Our target is an Rrf2 family transcriptional regulator, or possibly one domain of it, with this sequence: MNLKNQVEWALHCCAVLSNLPEGRYLSARSLSEFHGVPKEYLGKALQGLSKAGIVHTTLGPSGGYRLALPAGEITFLNVVEAVEGRKSTFQCSEIRANNPCRPGDFCDDKPCAIARVMWKADEAWRQTLAAVSLADLQQTLQQDLPAEILRRSTEWLLDRAG

The binder is a 94-residue miniprotein that starts out as: GLSPIQRLVRAFEPALLDYYRAVFGEEDYDPEFPRTLEDIANDADAFRALPNNDAAFIDEALDDAYDKAERGEIDVDYEDYEDDLEELYEELAS

The predicted pose of the binder on its target:
Amino acid sequence: MNLKNQVEWALHCCAVLSNLPEGRYLSARSLSEFHGVPKEYLGKALQGLSKAGIVHTTLGPSGGYRLALPAGEITFLNVVEAVEGRKSTFQCSEIRANNPCRPGDFCDDKPCAIARVMWKADEAWRQTLAAVSLADLQQTLQQDLPAEILRRSTEWLLDRAG
Amino acid sequence: GLSPIQRLVRAFEPALLDYYRAVFGEEDYDPEFPRTLEDIANDADAFRALPNNDAAFIDEALDDAYDKAERGEIDVDYEDYEDDLEELYEELAS
Repeated sequence: MNLKNQVEWALHCCAVLSNLPEGRYLSARSLSEFHGVPKEYLGKALQGLSKAGIVHTTLGPSGGYRLALPAGEITFLNVVEAVEGRKSTFQCSEIRANNPCRPGDFCDDKPCAIARVMWKADEAWRQTLAAVSLADLQQTLQQDLPAEILRRSTEWLLDRAG
Repeated sequence: GLSPIQRLVRAFEPALLDYYRAVFGEEDYDPEFPRTLEDIANDADAFRALPNNDAAFIDEALDDAYDKAERGEIDVDYEDYEDDLEELYEELAS
């Protein structure tokens, strides 16, 4: 499984946005500065999140992004699908049908056995990500990080929020 | 007369296209984006009719292009457009 860098950036941006008070926004520039990622690289991730309804945007010098839904209603899977789309990790080409020993009138009554295994693995991966919300992530960060780092990060972001 | 958004889009069009291509790459390039810029260049109401995320992207692209012109990285006299950018932002302020 190989996810694009845009997924990582989208998740980090969402984590930052989930820490904003209601009605506040952070610009792409501020998100870029906080994460040390060029603004252009965040742009596609932010557009995907906006089109999926995960973030709201507003324009102008005080504009930017904020979560469109409560953090507890947004899962890691929602973010991945907003950026990557709903792609199966395995696509079956039905090459079993090319078997020269199959009768020409043989009709399979089940999907390919290999495909069934791979789709089950894909579903397990999706279920894992669907079980973790941005609110869960915030709780984990509060447990894992020193309170001083959390306080300084919040102050930095609020000073730049519109 | 032309509005600030029309003047900015006309002046910075190559840089806006470069920014779009840098963000989306060839794989996700939408050929309608250059048409959108042309529509705005000819009618400021086209910008106001955009979905908010599309307008926000153009706003971000203009900010990037202006910064590049200020650094001498593109051949646009950014000082000619400072008032246009300020007026656009005053119009967009919420």

The site spans a helical region of the target, with Arg29, Lys39, Glu40, Lys44 and Gln47, and a stretch of strand and loop that includes Thr57, Leu59, Gly60, Pro61 and Tyr65. The binder meets it with helices 1, 4 and 5 and a loop. All structures and binding effects here are computed, and none has been tested experimentally. Each design is compared with the best so far, which we call the template.

We begin with A56L, and the predicted binding outcome, relative to the starting design, is a gain. Ala56, in binder helix 4, only grazes the target's Thr57 and Leu59. Leucine packs against both and reaches Gly64 and Tyr65, probably filling space that alanine leaves empty. Nearby, the binder's Asn52 and Asp59 lose their hydrogen bonds to the target, while its Asn53 and Glu60 gain contacts. A56L enters the template.

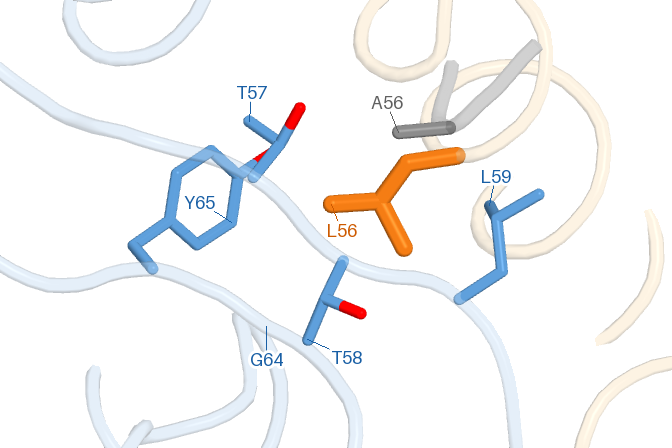
A56L beside the target's Thr57, Leu59, Gly64 and Tyr65, with the old side chain in gray, the new one in orange and target residues in blue. In every panel, a dashed line is a polar contact in that particular model; a bond that most other predictions lack is treated as absent in the text.

Set against that template, the L56E variant is predicted to be far inferior in binding. The model gives no reliable docked arrangement, so we have no new contacts to inspect. Putting a carboxylate where leucine lay against the target's Leu59 and Tyr65 plausibly costs too much in lost hydration. We keep Leu56.

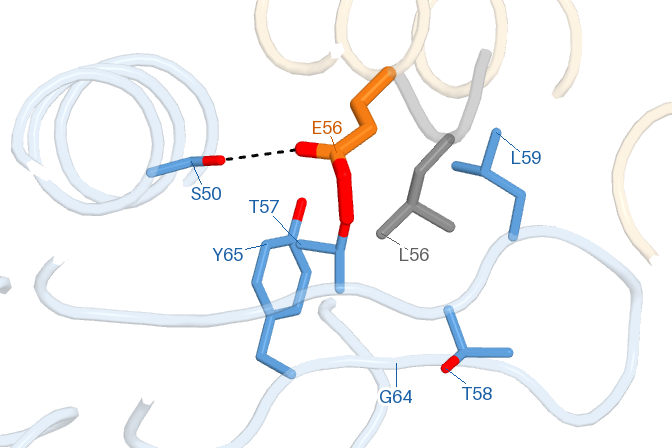
L56E with the target's Thr57, Leu59, Gly64 and Tyr65.

If the binder is given A22R, it is expected to bind the target much better. Ala22, in helix 1, simply rests against the target's Glu40. Arginine forms a salt bridge with it, and this charge pairing is the likely source of the gain. At the other end of the binder, Tyr89 picks up packing on the target's Gly60 and Pro61 as Ala93 slips off Pro61. The template now carries A56L/A22R.

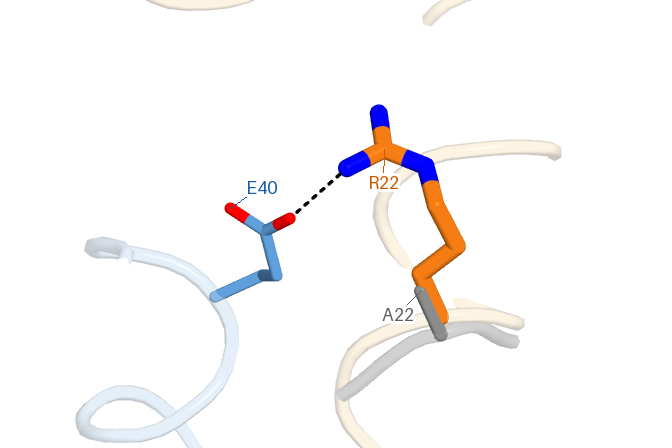
A22R and the target's Glu40.

With mutant E60I, predicted binding is sharply diminished. Glu60, in binder helix 4, packs on the target's Ala28 and Tyr65, hydrogen-bonds to that tyrosine, and makes a backbone hydrogen bond to Lys39. The isoleucine design cannot be placed with confidence. Its branched hydrocarbon side chain cannot accept a hydrogen bond, which may be part of the trouble. Glu60 stays.

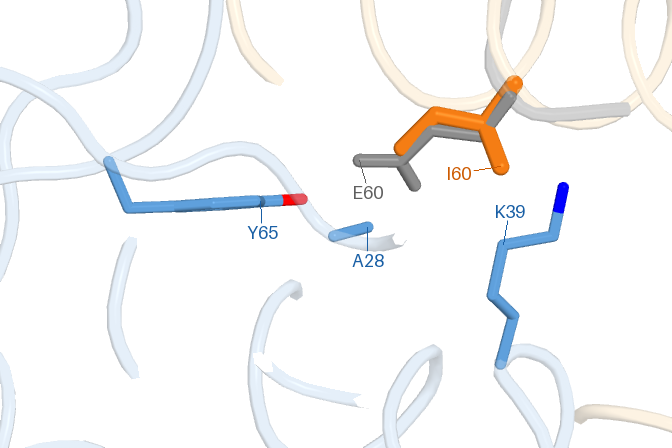
E60I among the target's Ala28, Lys39 and Tyr65.

Applied to the template, D63Y strongly disfavors binding in the model. Asp63, a turn further along helix 4, forms salt bridges with the target's Arg29 and Lys39. Tyrosine removes the charge and adds a bulky ring, and no dependable complex emerges. These basic residues appear to need an acidic partner, so we retain Asp63.

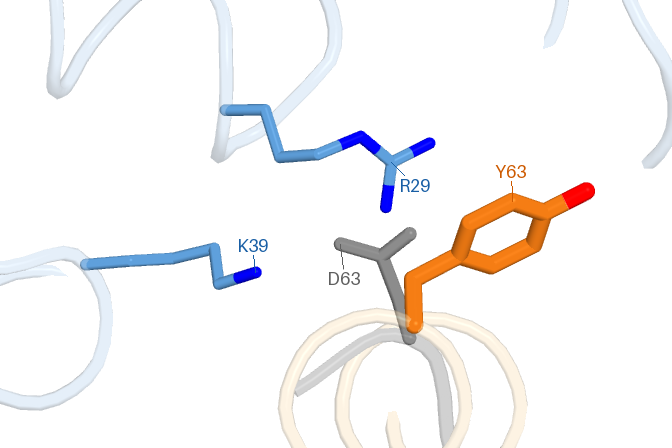
D63Y with the target's Arg29 and Lys39.

For R22I, the computed outcome against the template is a large loss. Isoleucine still packs on the target's Glu40, but the salt bridge is gone. The binder's Phe24 also loses the target's Lys44, although Ala93 regains Pro61. Alanine and isoleucine both touch Glu40 and both trail arginine, which suggests that the charge is what counts. Arg22 remains.

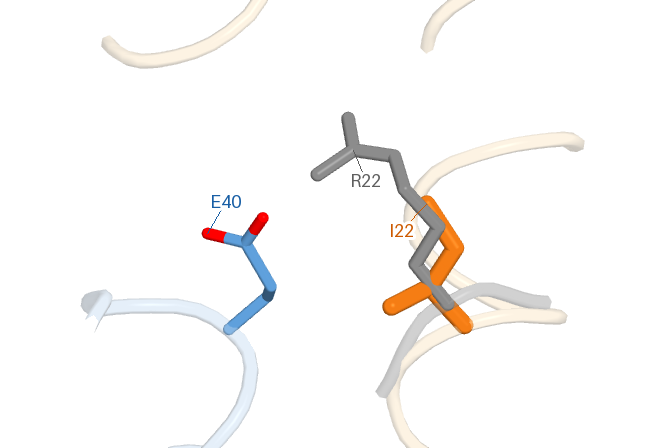
R22I next to the target's Glu40.

The D28T variant, compared with the template, is predicted to be the inferior binder. Asp28, in a binder loop, packs on the target's Lys44 and forms a salt bridge with it. Neutral threonine scarcely reaches the lysine, and losing that pairing probably explains the decline. Elsewhere, the binder's Tyr89 loses the target's Gly60 while Ala93 gains Pro61. We stay with aspartate.

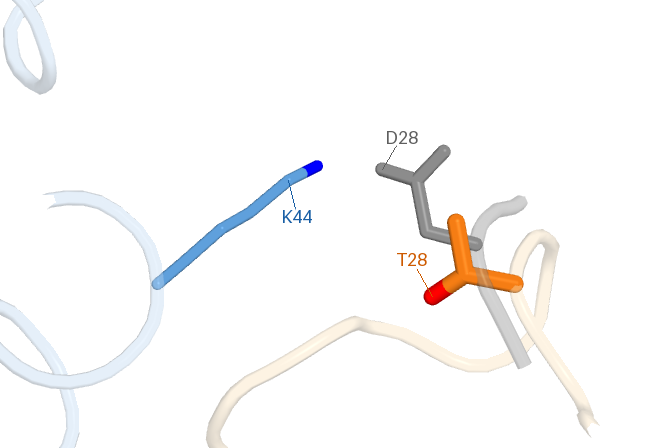
D28T and the target's Lys44.

Give the binder A93F, and the prediction is that it binds much worse. Ala93, near the end of helix 5, only brushes the target's Pro61, whereas phenylalanine packs on both Gly60 and Pro61. The contacts do not explain the loss, but they remind us that touching more of the target need not improve a design. Ala93 is kept.

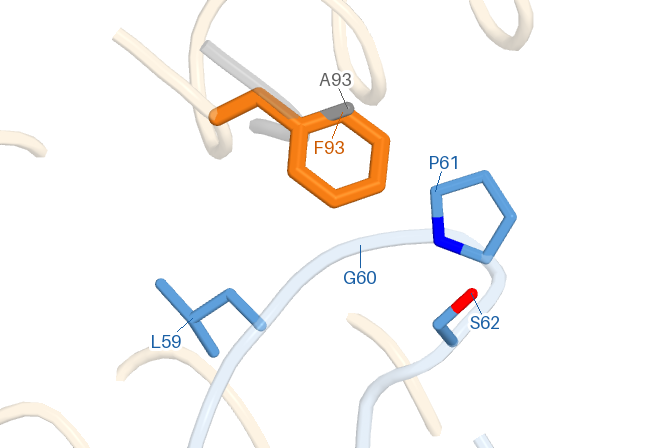
A93F beside the target's Leu59, Gly60, Pro61 and Ser62.

In mutant E60D, modeled binding is greatly diminished. Aspartate keeps the charge and the backbone hydrogen bond to the target's Lys39, but it loses the packing on Ala28 and Tyr65 and the hydrogen bond to Tyr65. It is one methylene shorter, and apparently cannot reach. Taken with E60I, this suggests that the position needs both glutamate's length and its polar tip, and the template keeps it.

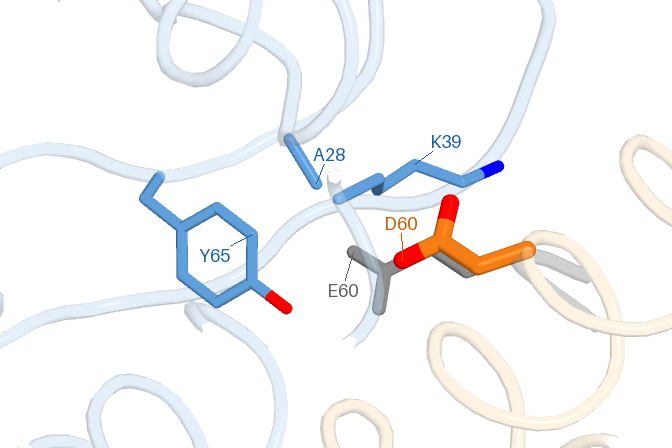
E60D with the target's Ala28, Lys39 and Tyr65.

Introducing L56N is predicted to disfavor binding heavily. Asparagine is close to leucine in size, yet the packing against the target's Thr57, Leu59, Gly64 and Tyr65 gives way to a complex the model cannot settle. Since a neutral amide fares poorly, as glutamate did, polarity seems to be the problem even without a charge. Leu56 holds its place.

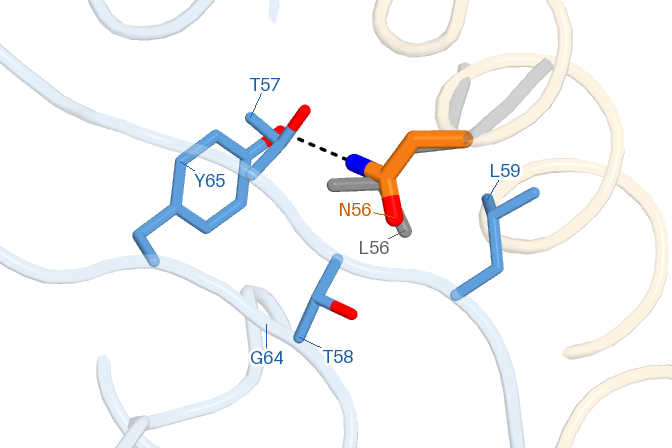
L56N near the target's Thr57, Leu59, Gly64 and Tyr65.

The predicted outcome for N52H, with the template as our reference, is a large loss. Asn52, in binder helix 4, by now makes only glancing contact with the target's Thr57 and Leu59, yet histidine leaves no trustworthy binding arrangement. Such light contacts do not account for the drop, though the ring might crowd the site or disturb the helix. We leave Asn52 alone.

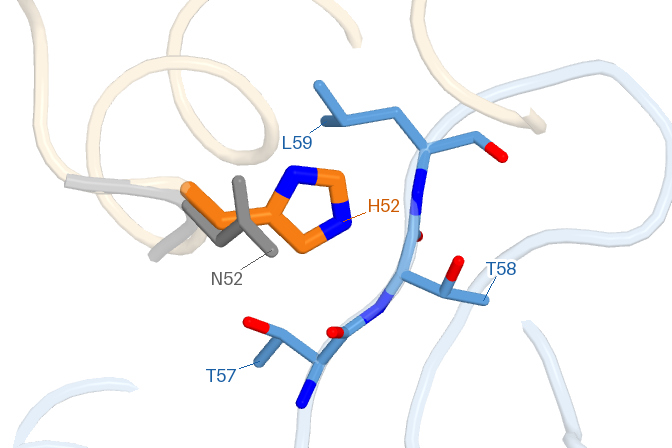
N52H, with the variant laid onto the earlier design's pose, beside the target's Thr57, Thr58 and Leu59.

Measured against the template in the model, the Y89F variant shows inferior binding. Tyr89, in binder helix 5, packs on the target's Gly60 and Pro61, while phenylalanine holds only the proline. The side chains differ by just a hydroxyl, which may extend or position the ring's contact with the glycine. Tyrosine stays.

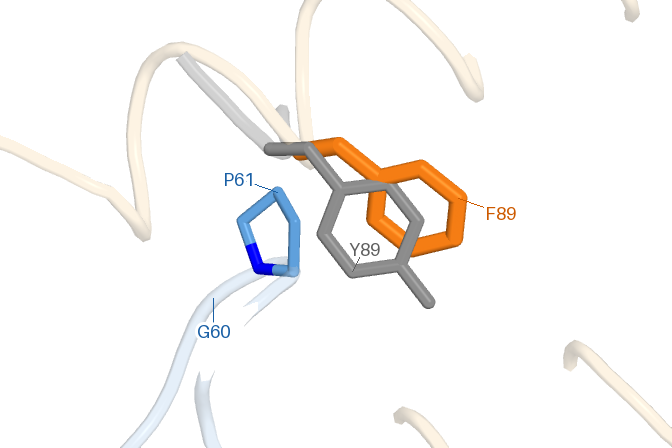
Y89F at the target's Gly60 and Pro61.

If the binder receives D59L, it is predicted to bind better. Asp59, in helix 4, has no consistent contact in the template. The new leucine packs on the target's Leu59, which happens to share its number, and the binder's Ala93 settles against Pro61. Replacing an unpaired charge with a nonpolar side chain probably covers the target's leucine more favorably. The template becomes A56L/A22R/D59L.

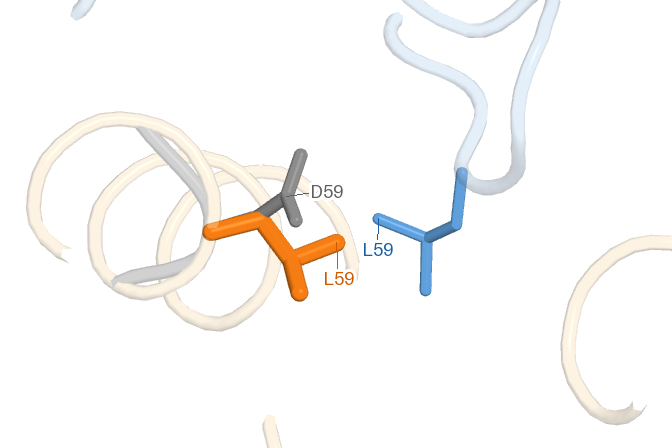
The binder's D59L mutation and the target's Leu59.

For mutant L59I, computed binding is diminished. Isoleucine still packs on the target's Leu59, so the contacts alone give no explanation. It does branch closer to the backbone, which could suit the helix or the local fit less well. We keep leucine.

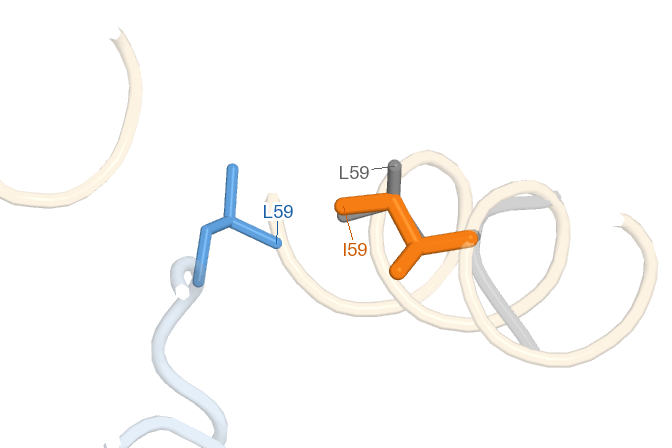
The binder's L59I mutation and the target's Leu59.

Applied to this template, A55I is expected to disfavor binding strongly. Ala55, in helix 4, already packs on the target's Leu59. Isoleucine does too, but the binder's Leu59 loses its contact with that residue, and the binder's Leu92 loses the target's Gly60. The extra bulk seems to push its neighbors out of place. Ala55 is retained.

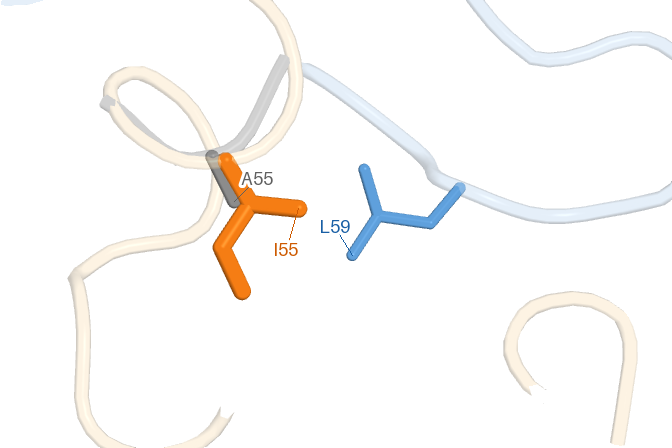
A55I against the target's Leu59.

The modeled outcome for A55R, relative to the template, is a loss. Arginine maintains the packing on the target's Leu59, but the binder's Leu92 and Ala93 come away from Gly60 and Pro61, respectively. The penalty is milder than with isoleucine, perhaps because a flexible chain can bend aside. Both results point toward a small residue, and we keep alanine.

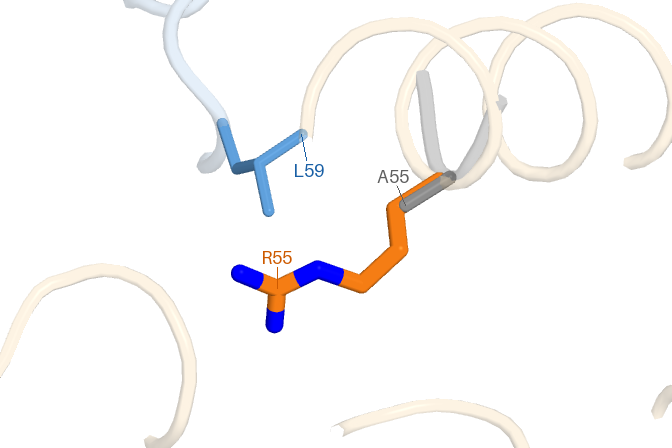
A55R against the target's Leu59.

Set beside the template, the D64K variant is predicted to be far inferior. Asp64, in binder helix 4, lies near the target's Glu40, a like charge, so reversal might look attractive. Yet the lysine design yields no credible complex. The target's Lys39 is also in this region and might repel it, though that remains a guess. Asp64 stays.

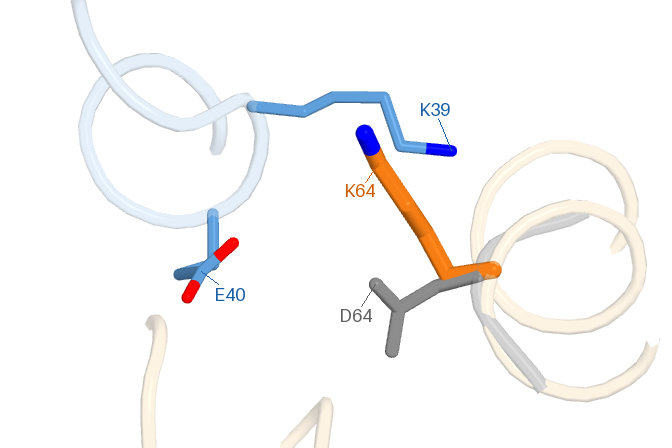
D64K, with the variant laid onto the earlier design's pose, near the target's Lys39 and Glu40.

Given Y89R, the binder is expected to bind worse. Where tyrosine packs on the target's Gly60 and Pro61, arginine only skims the proline, and the binder's Leu92 also loses Gly60. Together with Y89F, this suggests that the loop is best covered by the whole tyrosine side chain, ring and hydroxyl. The template is unchanged.

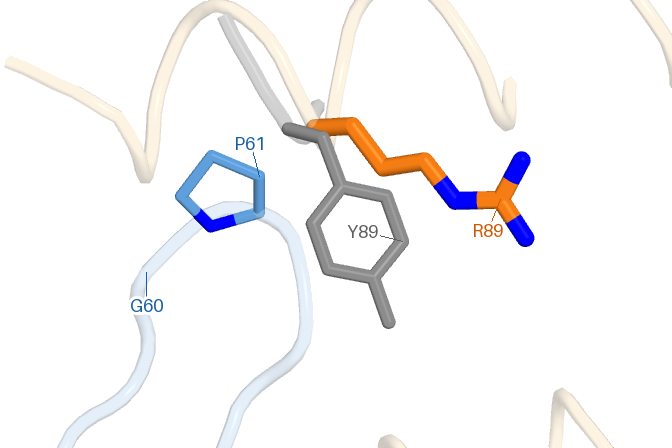
Y89R with the target's Gly60 and Pro61.

The best design overall is A22R/A56L/D59L, which has a confidently modeled interface and is predicted to bind far better than the start. Its sequence is: GLSPIQRLVRAFEPALLDYYRRVFGEEDYDPEFPRTLEDIANDADAFRALPNNDALFILEALDDAYDKAERGEIDVDYEDYEDDLEELYEELAS

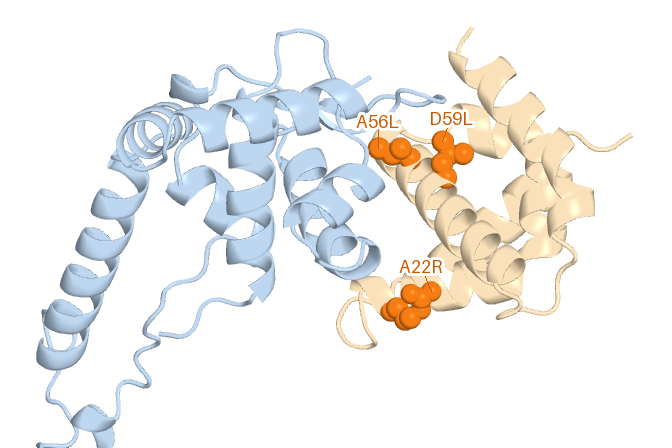
The final complex, with the target in pale blue, the binder in pale orange and the side chains that differ from the start as orange spheres.

So what does this target want? Around its Leu59 and Tyr65, the predictions favor nonpolar packing of the right shape, with leucine at binder positions 56 and 59 and a small alanine at 55. Against its Gly60 and Pro61 loop, they favor the binder's Tyr89, with Ala93 left small. At its charged residues, they favor complementary partners: binder Arg22 for Glu40, Asp28 for Lys44, and Asp63 for Arg29 and Lys39. Binder position 60 does best with a glutamate long enough to hydrogen-bond to the target's Tyr65. The binder's Tyr19, Val23, Phe24, Asn53, Phe57, Asp67 and Leu92 also contribute contacts, but were never varied.

The predictions argue against polar residues at binder position 56, extra bulk at 55 or 93, a shorter or nonpolar side chain at 60, and giving up the salt bridges at 22, 28 and 63. They also favor keeping Asn52 and Asp64, a caution against changing a residue just because its contact looks faint or its charge looks mismatched.